The target was bS18, a protein of the small subunit of the bacterial ribosome, and the binder was a nanobody of 126 residues.

Target sequence: MTKSCYFCQQKISEIDYQNTELLRQFISGQAKIISPKRTGTCAKHQRKIANAIKRARVMGLLPFTTR

Starting nanobody: QVQLQESGGGLVQAGGSLRLSCAASGNISSDYAMGWYRQAPGKERELVASIFREIMISYADSVKGRFTISRDNAKNTVYLQMNSLKPEDTAVYYCAAKYLSDDDDSSDLSGDPDYWGQGTQVTVSS

Here is the predicted structure of the unmutated complex.
């Protein structure tokens, strides 16, 4: 089985912190950022998605971790 | 309890296309990986395509580039678009679902799925 980076496959270079529907796909039921090993996200895009999620949390758009 | 119902199988000429659907009923959530296994006569059942959420997609090397899996979580339905079909794709195709916990590093349907469909025959003639 072969995983691929969603953002590379979709040719997405920048990740909008306001796109919470997409960002929620990358957080767990405990609101933790899902490991790139699990999602297949490459290192470059993993940094970008993590920053977008953290920014969204600060802006009140996404939850911080719940336990 | 969950029931999985496949549709869309049939007979098609090599190079043709089919679209399989799998509708899930019951307590299926976005925390279930879903996807397709297939079993050709005399062979072991093999994982073909897996989707977890809408963004975590995996394919067997033998179908990569020809098959596309997608999922509509609102309808609890998963689809397999099969293009450029070959006679070696002939098999019974089974929909399957597996719960993946937050502590699980897996993002695909491999292992022992929790639920299986009844299977739908796909036959590709030369």
């Amino acid at each position: 089985m072969t995983k691929s980076c969603y953002f590379c496959q979709q040719k997405i270079s920048e990740i909008d912190y306001q796109n919470t529907e997409l960002l929620r796909q990358f957080i767990s039921g405990q609101a933790k950022i899902i490991s790139p090993k699990r999602t297949g996200t490459c290192a470059k895009h993993q940094r970008k998605i993590a920053n977008a999620i953290k920014r969204a949390r600060v802006m009140g758009l996404l939850p911080f971790t719940t336990r | 309890q969950v029931q999985l119902q496949e549709s869309g199988g049939g007979l098609v000429q090599a190079g043709g296309s089919l679209r399989l659907s799998c509708a899930a009923s019951g307590n299926i959530s976005s925390d279930y990986a879903m996807g397709w296994y297939r079993q050709a006569p005399g062979k072991e059942r093999e994982l073909v395509a897996s989707i977890f959420r809408e963004i975590m997609i995996s394919y067997a090397d033998s179908v990569k580039g020809r098959f596309t899996i997608s999922r509509d979580n609102a309808k609890n339905t998963v689809y397999l678009q099969m293009n450029s079909l070959k006679p070696e794709d002939t098999a019974v195709y089974y929909c399957a679902a597996k719960y993946l916990s937050d502590d699980d590093d897996s993002s695909d349907l491999s292992g022992d799925p929790d639920y299986w469909g009844q299977g739908t025959q796909v036959t590709v003639s030369s």

The site comprised the target's N-terminal residues, Met1 to Tyr6, and a stretch of helix and loop from Leu22 to Thr39, rich in lysine and arginine. Numbering runs sequentially along each chain and follows no antibody scheme. All structures were predicted, and every verdict on binding was computed from their interfaces rather than measured. Each mutant was built on, and compared with, the best design up to that point, called the baseline.

## Alanine at 107

The first mutant changed serine 107 to alanine in the binder's CDR3. The serine had hydrogen-bonded to target Lys3 and to the backbone of target Arg38, against which it also rested. By the model's reckoning, the mutant bound as well as the baseline. Alanine kept only the packing, but binder Asp108 formed a salt bridge with Lys3, perhaps offsetting the lost bonds. The change was not kept.

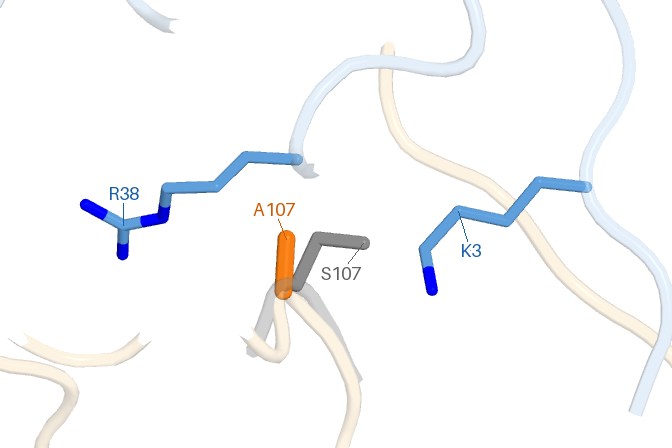
Serine 107 to alanine beside target Lys3 and Arg38, with the old side chain in gray, the new one in orange and target residues in blue. Throughout, dashed lines are the polar contacts of just the one model drawn; some don't hold up in repeat predictions, and the text doesn't count them.

## Threonine at 101

CDR3 serine 101, whose backbone hydrogen-bonded to target Arg38, was changed to threonine. Predicted affinity stayed about the same, and the baseline stood. Threonine made the same bond, which probably explains the tolerance: a main-chain contact asks little of the side chain.

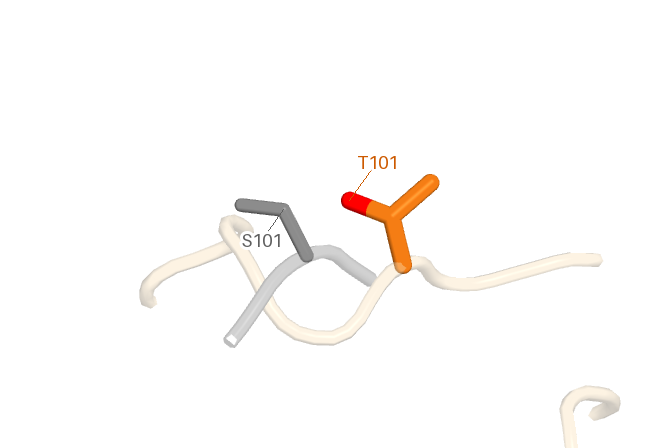
Serine 101 to threonine, with no target residue near enough to be drawn.

## Leucine at 52

In CDR2, phenylalanine 52 lay against target Arg38 and was changed to leucine. This proved essentially neutral for modelled binding and was set aside. Leucine scarcely reached Arg38, suggesting that the ring's contact had contributed little in this setting.

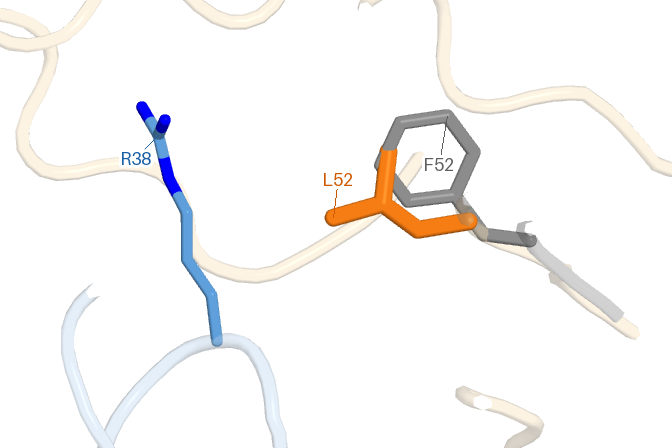
Phenylalanine 52 to leucine next to target Arg38.

## Phenylalanine at 56

This mutant changed methionine 56 to phenylalanine, at a CDR2 position that had touched target Arg38 and Thr39. As a result, predicted affinity increased greatly, and the mutant became the baseline. The ring settled against target Gln25, Phe26 and Thr39, while binder Leu100 came to rest on Arg38. A rigid aromatic group probably filled this patch better than flexible methionine, burying nonpolar surface against the target's own phenylalanine.

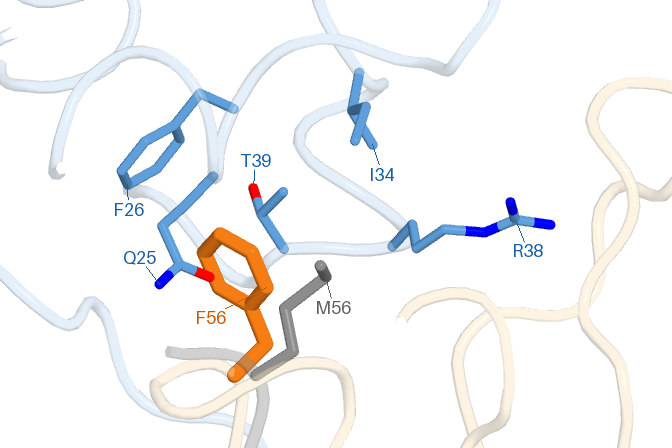
Methionine 56 to phenylalanine among target Gln25, Phe26, Ile34, Arg38 and Thr39.

## Leucine at 50 and glutamate at 108

Serine 50 to leucine in CDR2 was paired with aspartate 108 to glutamate in CDR3. Both old residues had grazed target Met1, and the aspartate also Lys3. The model rated the mutant about level with the baseline, so neither change was kept. Both replacements merely brushed Met1, and their added length apparently found little to grip.

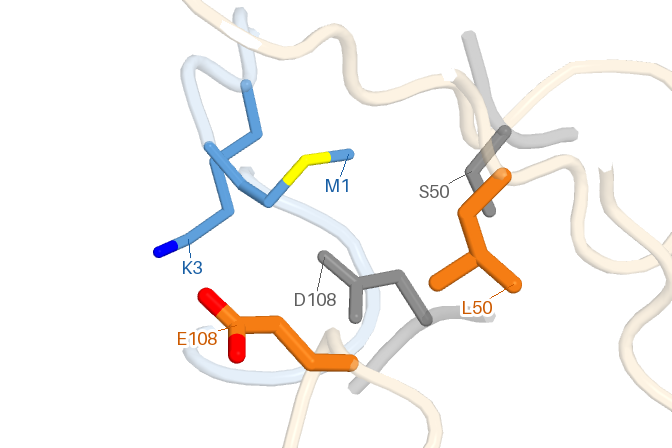
Aspartate 108 to glutamate and serine 50 to leucine near target Met1 and Lys3.

## Threonine at 106

CDR3 serine 106, another residue bonded through its backbone to target Arg38, was changed to threonine. Computed affinity barely moved, leaving the baseline in place. The bond survived, and binder Asp108 paired with target Lys3 without evident benefit. The extra methyl group seemed easily accommodated.

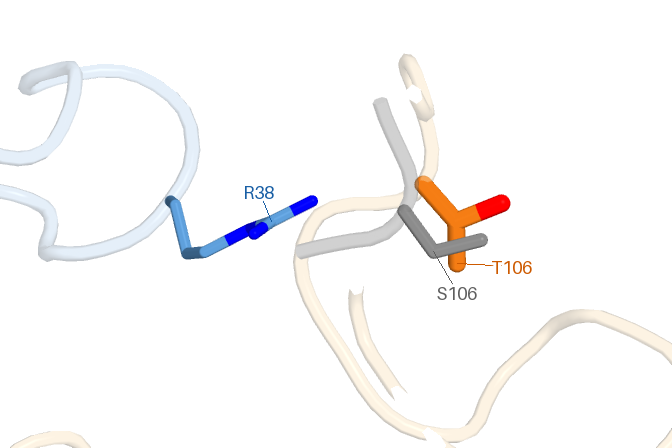
Serine 106 to threonine beside target Arg38.

## Leucine at 52, tyrosine at 58 and valine at 100

This mutant combined phenylalanine 52 to leucine, serine 58 to tyrosine and leucine 100 to valine. Binder Phe52 and Leu100 had leaned on target Arg38, and Ser58, in CDR2, on Met1. The combination was a large loss for predicted binding and was discarded. The model could no longer place the nanobody reliably. Trimming both partners of Arg38 or crowding Met1 might have been responsible, but no single change could be blamed.

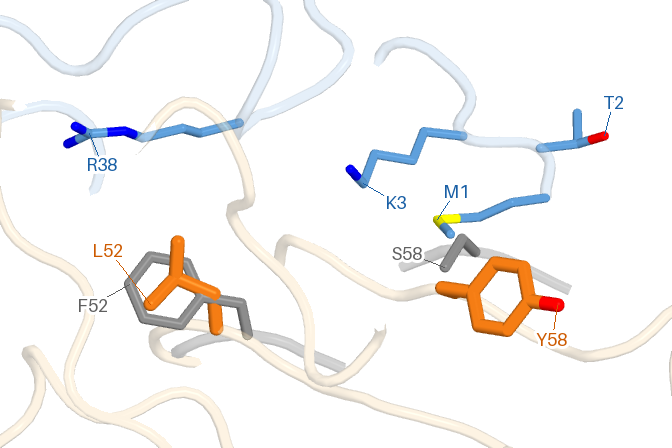
Serine 58 to tyrosine and phenylalanine 52 to leucine, with target Met1, Thr2, Lys3 and Arg38.

## Asparagine at 107

Serine 107 was changed to asparagine. In this baseline, the serine touched target Lys37 and made a backbone hydrogen bond to Lys3. With the change, expected affinity decreased, and the mutant was dropped. Asparagine lay against Lys3 and Arg38 and bonded to the latter's backbone, but binder Leu100 lost its hold on Arg38. The new polar contact may have come at the expense of more useful packing.

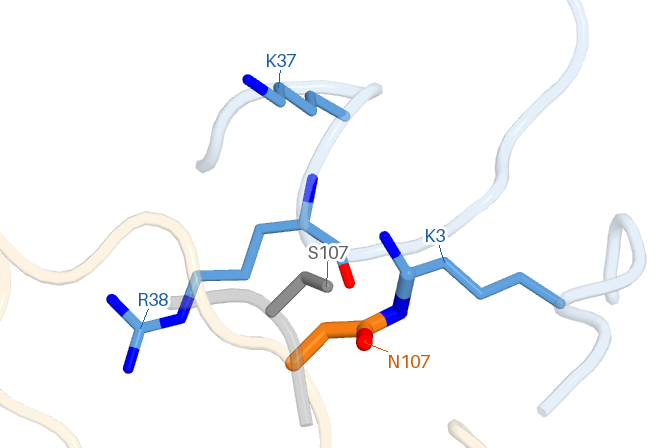
Serine 107 to asparagine among target Lys3, Lys37 and Arg38.

## Threonine at 106 and alanine at 107

Serine 106 to threonine was combined with serine 107 to alanine. The serines had made backbone bonds to target Arg38 and Lys3, respectively. The model judged this mutant a weaker binder than the baseline, which was retained. Both bonds disappeared, and although Ala107 rested on Arg38, binder Leu100 no longer did. Each change had been tolerated alone, the alanine on an earlier baseline, so their effects apparently depended on the surrounding loop.

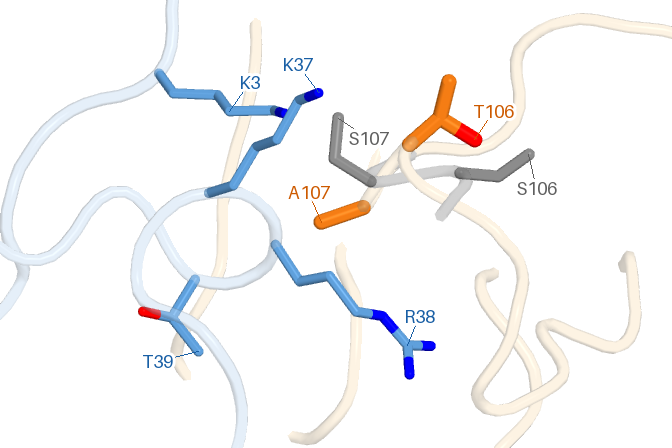
Serine 107 to alanine and serine 106 to threonine, with target Lys3, Lys37, Arg38 and Thr39.

## Tyrosine at 105

CDR3 aspartate 105, in glancing contact with target Lys37, was changed to tyrosine. Predicted affinity was essentially unchanged, and the tyrosine was not adopted. Its ring found no lasting partner on the target, so the position probably faced mostly solvent in this design.

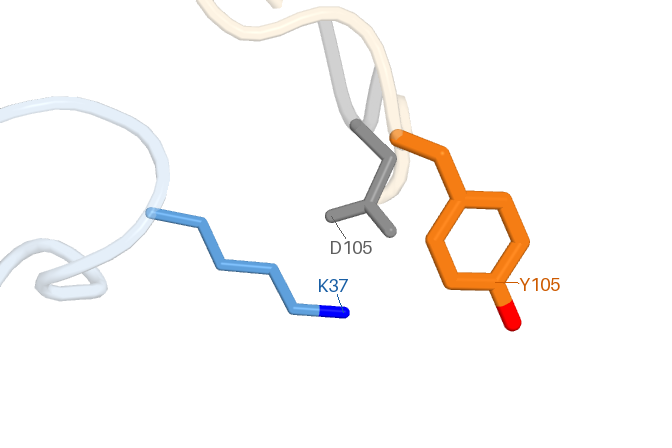
Aspartate 105 to tyrosine near target Lys37.

## Glycine at 102

The next change was aspartate 102 to glycine, at a CDR3 position that only skimmed target Ser28 and Gln30. It was a loss for modelled binding and was left behind. Glycine just reached target Arg38, and binder Ser107 lost its backbone bond to Lys3. Glycine may have loosened the loop, and it also removed a negative charge near a basic surface.

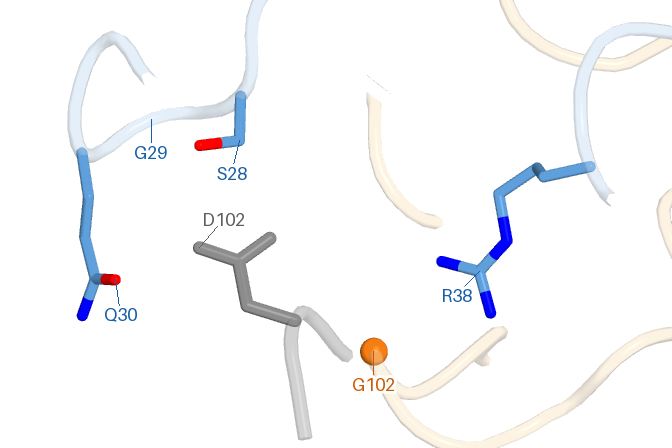
Aspartate 102 to glycine, with target Ser28, Gly29, Gln30 and Arg38.

## Alanine at 107 and lysine at 111

Serine 107 to alanine was paired with glycine 111 to lysine, both in CDR3. The serine had engaged target Lys3 and Lys37, whereas the glycine had no consistent contact. Together, the changes raised predicted affinity, and both entered the baseline. Ala107 only grazed target Arg38, and Lys111 stayed clear of the target. Binder Asp105 came against target Ser35, while binder Ser106 lost its bond to Arg38. These contacts did not explain the gain, and neither change was isolated on this baseline.

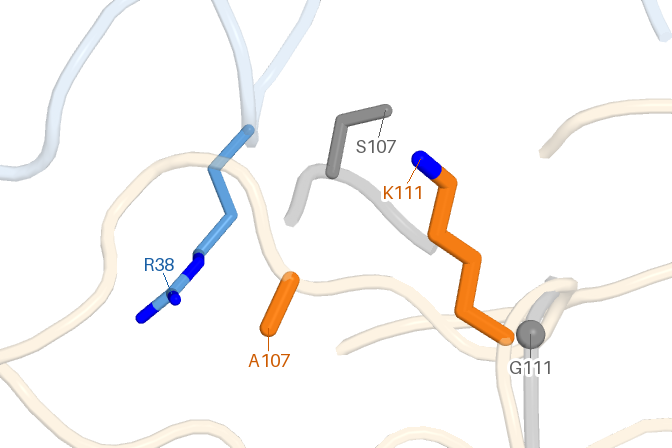
Serine 107 to alanine and glycine 111 to lysine with target Arg38, the old binder overlaid on the new pose.

## Tryptophan at 59

CDR2 tyrosine 59, joined to target Thr2 by a hydrogen bond between backbones, was changed to tryptophan. In the model, the mutant bound about as well as the baseline and did not replace it. The bond persisted, and the larger ring apparently added nothing useful.

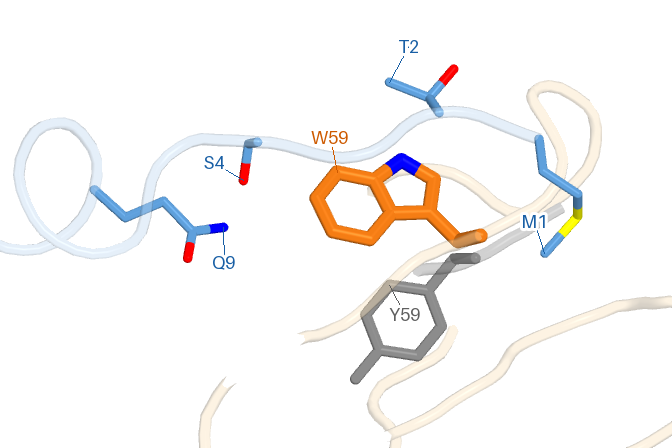
Tyrosine 59 to tryptophan near target Met1, Thr2, Ser4 and Gln9.

## Serine at 31, proline at 57 and aspartate at 101

This mutant carried aspartate 31 to serine in CDR1, isoleucine 57 to proline in CDR2 and serine 101 to aspartate in CDR3. Binder Asp31 had brushed target Gly29, Ile57 had skimmed Thr2, Lys3 and Ser4, and Ser101 had bonded through its backbone to Arg38. Predicted affinity went up, and all three changes were carried forward. Ser31 had no persistent contact, while Pro57 and Asp101 kept those of their predecessors. Proline may have stiffened CDR2, or aspartate complemented the nearby positive charge, but the contacts singled out neither.

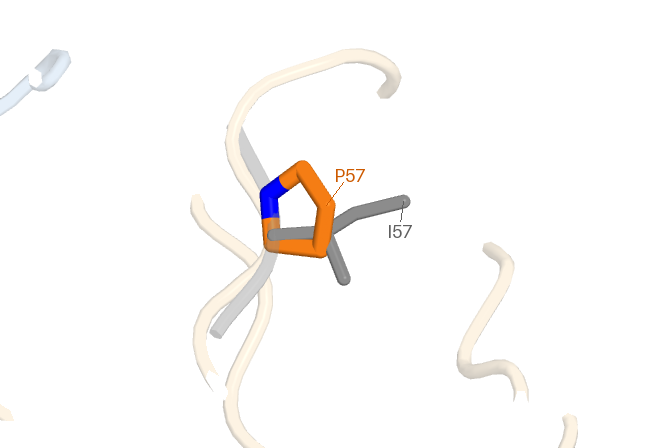
Isoleucine 57 to proline, with no target residue close enough to be shown.

## Valine at 58 and histidine at 104

Serine 58 to valine accompanied aspartate 104 to histidine. The serine had rested on target Met1 and Lys3, and the CDR3 aspartate had made a backbone bond to Arg38. The pair was a heavy loss for computed binding and was rejected. Valine added contact with target Thr2, but histidine lost the Arg38 bond, and binder Asp105 left target Ser35. Disruption of the acidic loop was a plausible cause, though the bulkier valine could also have contributed.

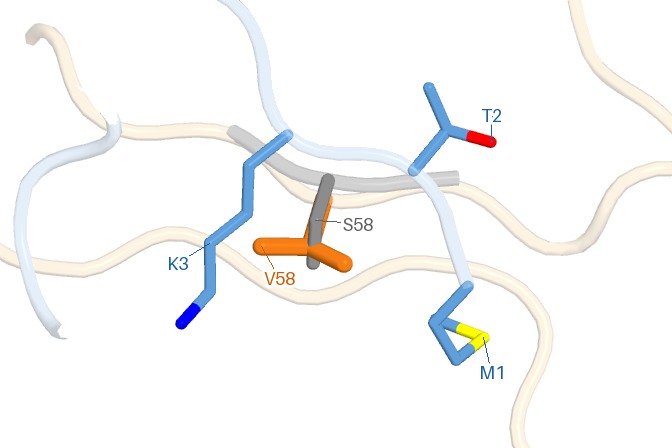
Serine 58 to valine beside target Met1, Thr2 and Lys3.

## Arginine at 58

Serine 58, lying against target Met1 and Lys3, was changed to arginine. Predicted affinity fell as a result, and the serine stayed. Arginine preserved that packing and hydrogen-bonded to the backbones of target Lys37 and Arg38, but brought its positive charge close to Lys3. Repulsion may have outweighed the new bonds, and bulk may have mattered too, since every mutant enlarging this residue fared worse.

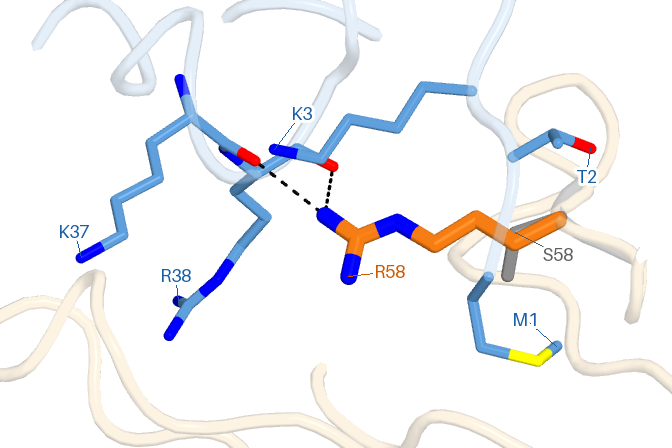
Serine 58 to arginine among target Met1, Thr2, Lys3, Lys37 and Arg38.

## Tyrosine at 56

Phenylalanine 56, nestled against target Gln25, Phe26 and Thr39, was changed to tyrosine. By the model's reckoning, the mutant was a far weaker binder, and the baseline stood. No trustworthy arrangement of the complex emerged. The only addition was a hydroxyl group, suggesting a snug, nonpolar recess with no room or bonding partner for it.

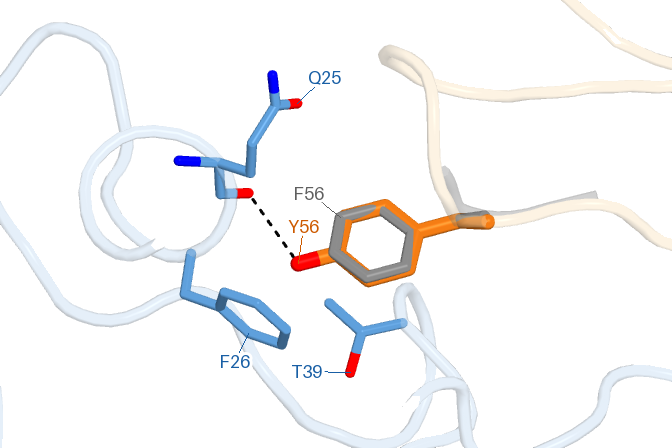
Phenylalanine 56 to tyrosine, with target Gln25, Phe26 and Thr39.

## Proline at 59, arginine at 100 and serine at 103

This mutant joined tyrosine 59 to proline, leucine 100 to arginine and aspartate 103 to serine. Binder Tyr59 had made the backbone bond to target Thr2, Leu100 had rested on Arg38, and Asp103 had formed a salt bridge with Lys32. Predicted affinity dropped sharply, and none was kept. Proline retained a backbone bond to Thr2, but Arg100 and Ser103 barely reached Arg38, and the salt bridge was gone. A more positive CDR3 probably suited this basic site poorly, although the changes were not tested separately.

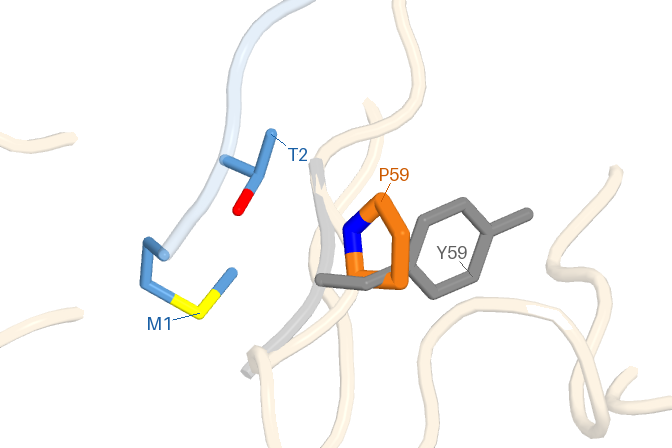
Tyrosine 59 to proline beside target Met1 and Thr2.

## The resulting design

The best design overall carried aspartate 31 to serine, methionine 56 to phenylalanine, isoleucine 57 to proline, serine 101 to aspartate, serine 107 to alanine and glycine 111 to lysine. It was predicted to bind far better than the starting nanobody, with a confidently modelled interface.

Final nanobody: QVQLQESGGGLVQAGGSLRLSCAASGNISSSYAMGWYRQAPGKERELVASIFREIFPSYADSVKGRFTISRDNAKNTVYLQMNSLKPEDTAVYYCAAKYLDDDDDSADLSKDPDYWGQGTQVTVSS

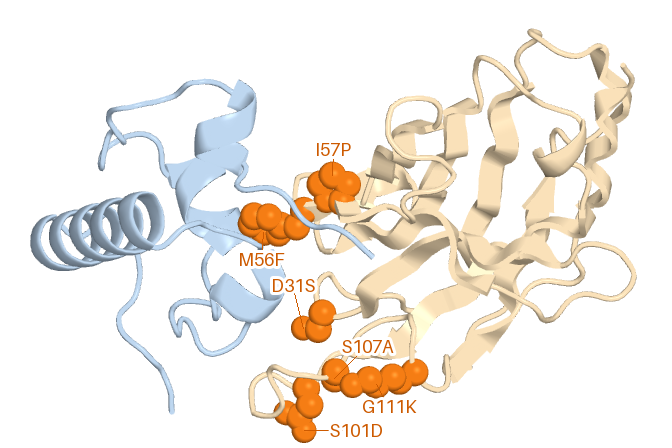
The whole final complex, with the target in pale blue, the binder in pale orange and the side chains that differ from the start as orange spheres.

## What the target asked of a binder

The predictions favored, most clearly, phenylalanine at binder position 56, against target Gln25, Phe26 and Thr39. Beside it, binder Ile55 covered target Tyr6, Gln25 and Phe26, and binder Arg53 bonded to the backbones of target Arg24, Gln25 and Ile27, though neither was varied. Along the target's N-terminus, the favored arrangement was a small serine at binder position 58 and a backbone bond from position 59 to Thr2, supported by framework residues Leu47, Asp61 and Lys64.

Around target Arg38, the best-rated design offered nonpolar packing from Phe52 and Leu100 and backbone bonds from Asp101 and Asp104. These two belonged to an acidic CDR3 run in which Asp103 paired with target Lys32 and Asp105 bonded to Ser35.

The predictions disfavored tyrosine at binder position 56, arginine at 58, glycine at 102 and asparagine at 107, as well as combinations that disturbed Leu100 or removed the acids at 103 or 104. They favored close nonpolar fit and complementary charge over simply adding hydrogen bonds.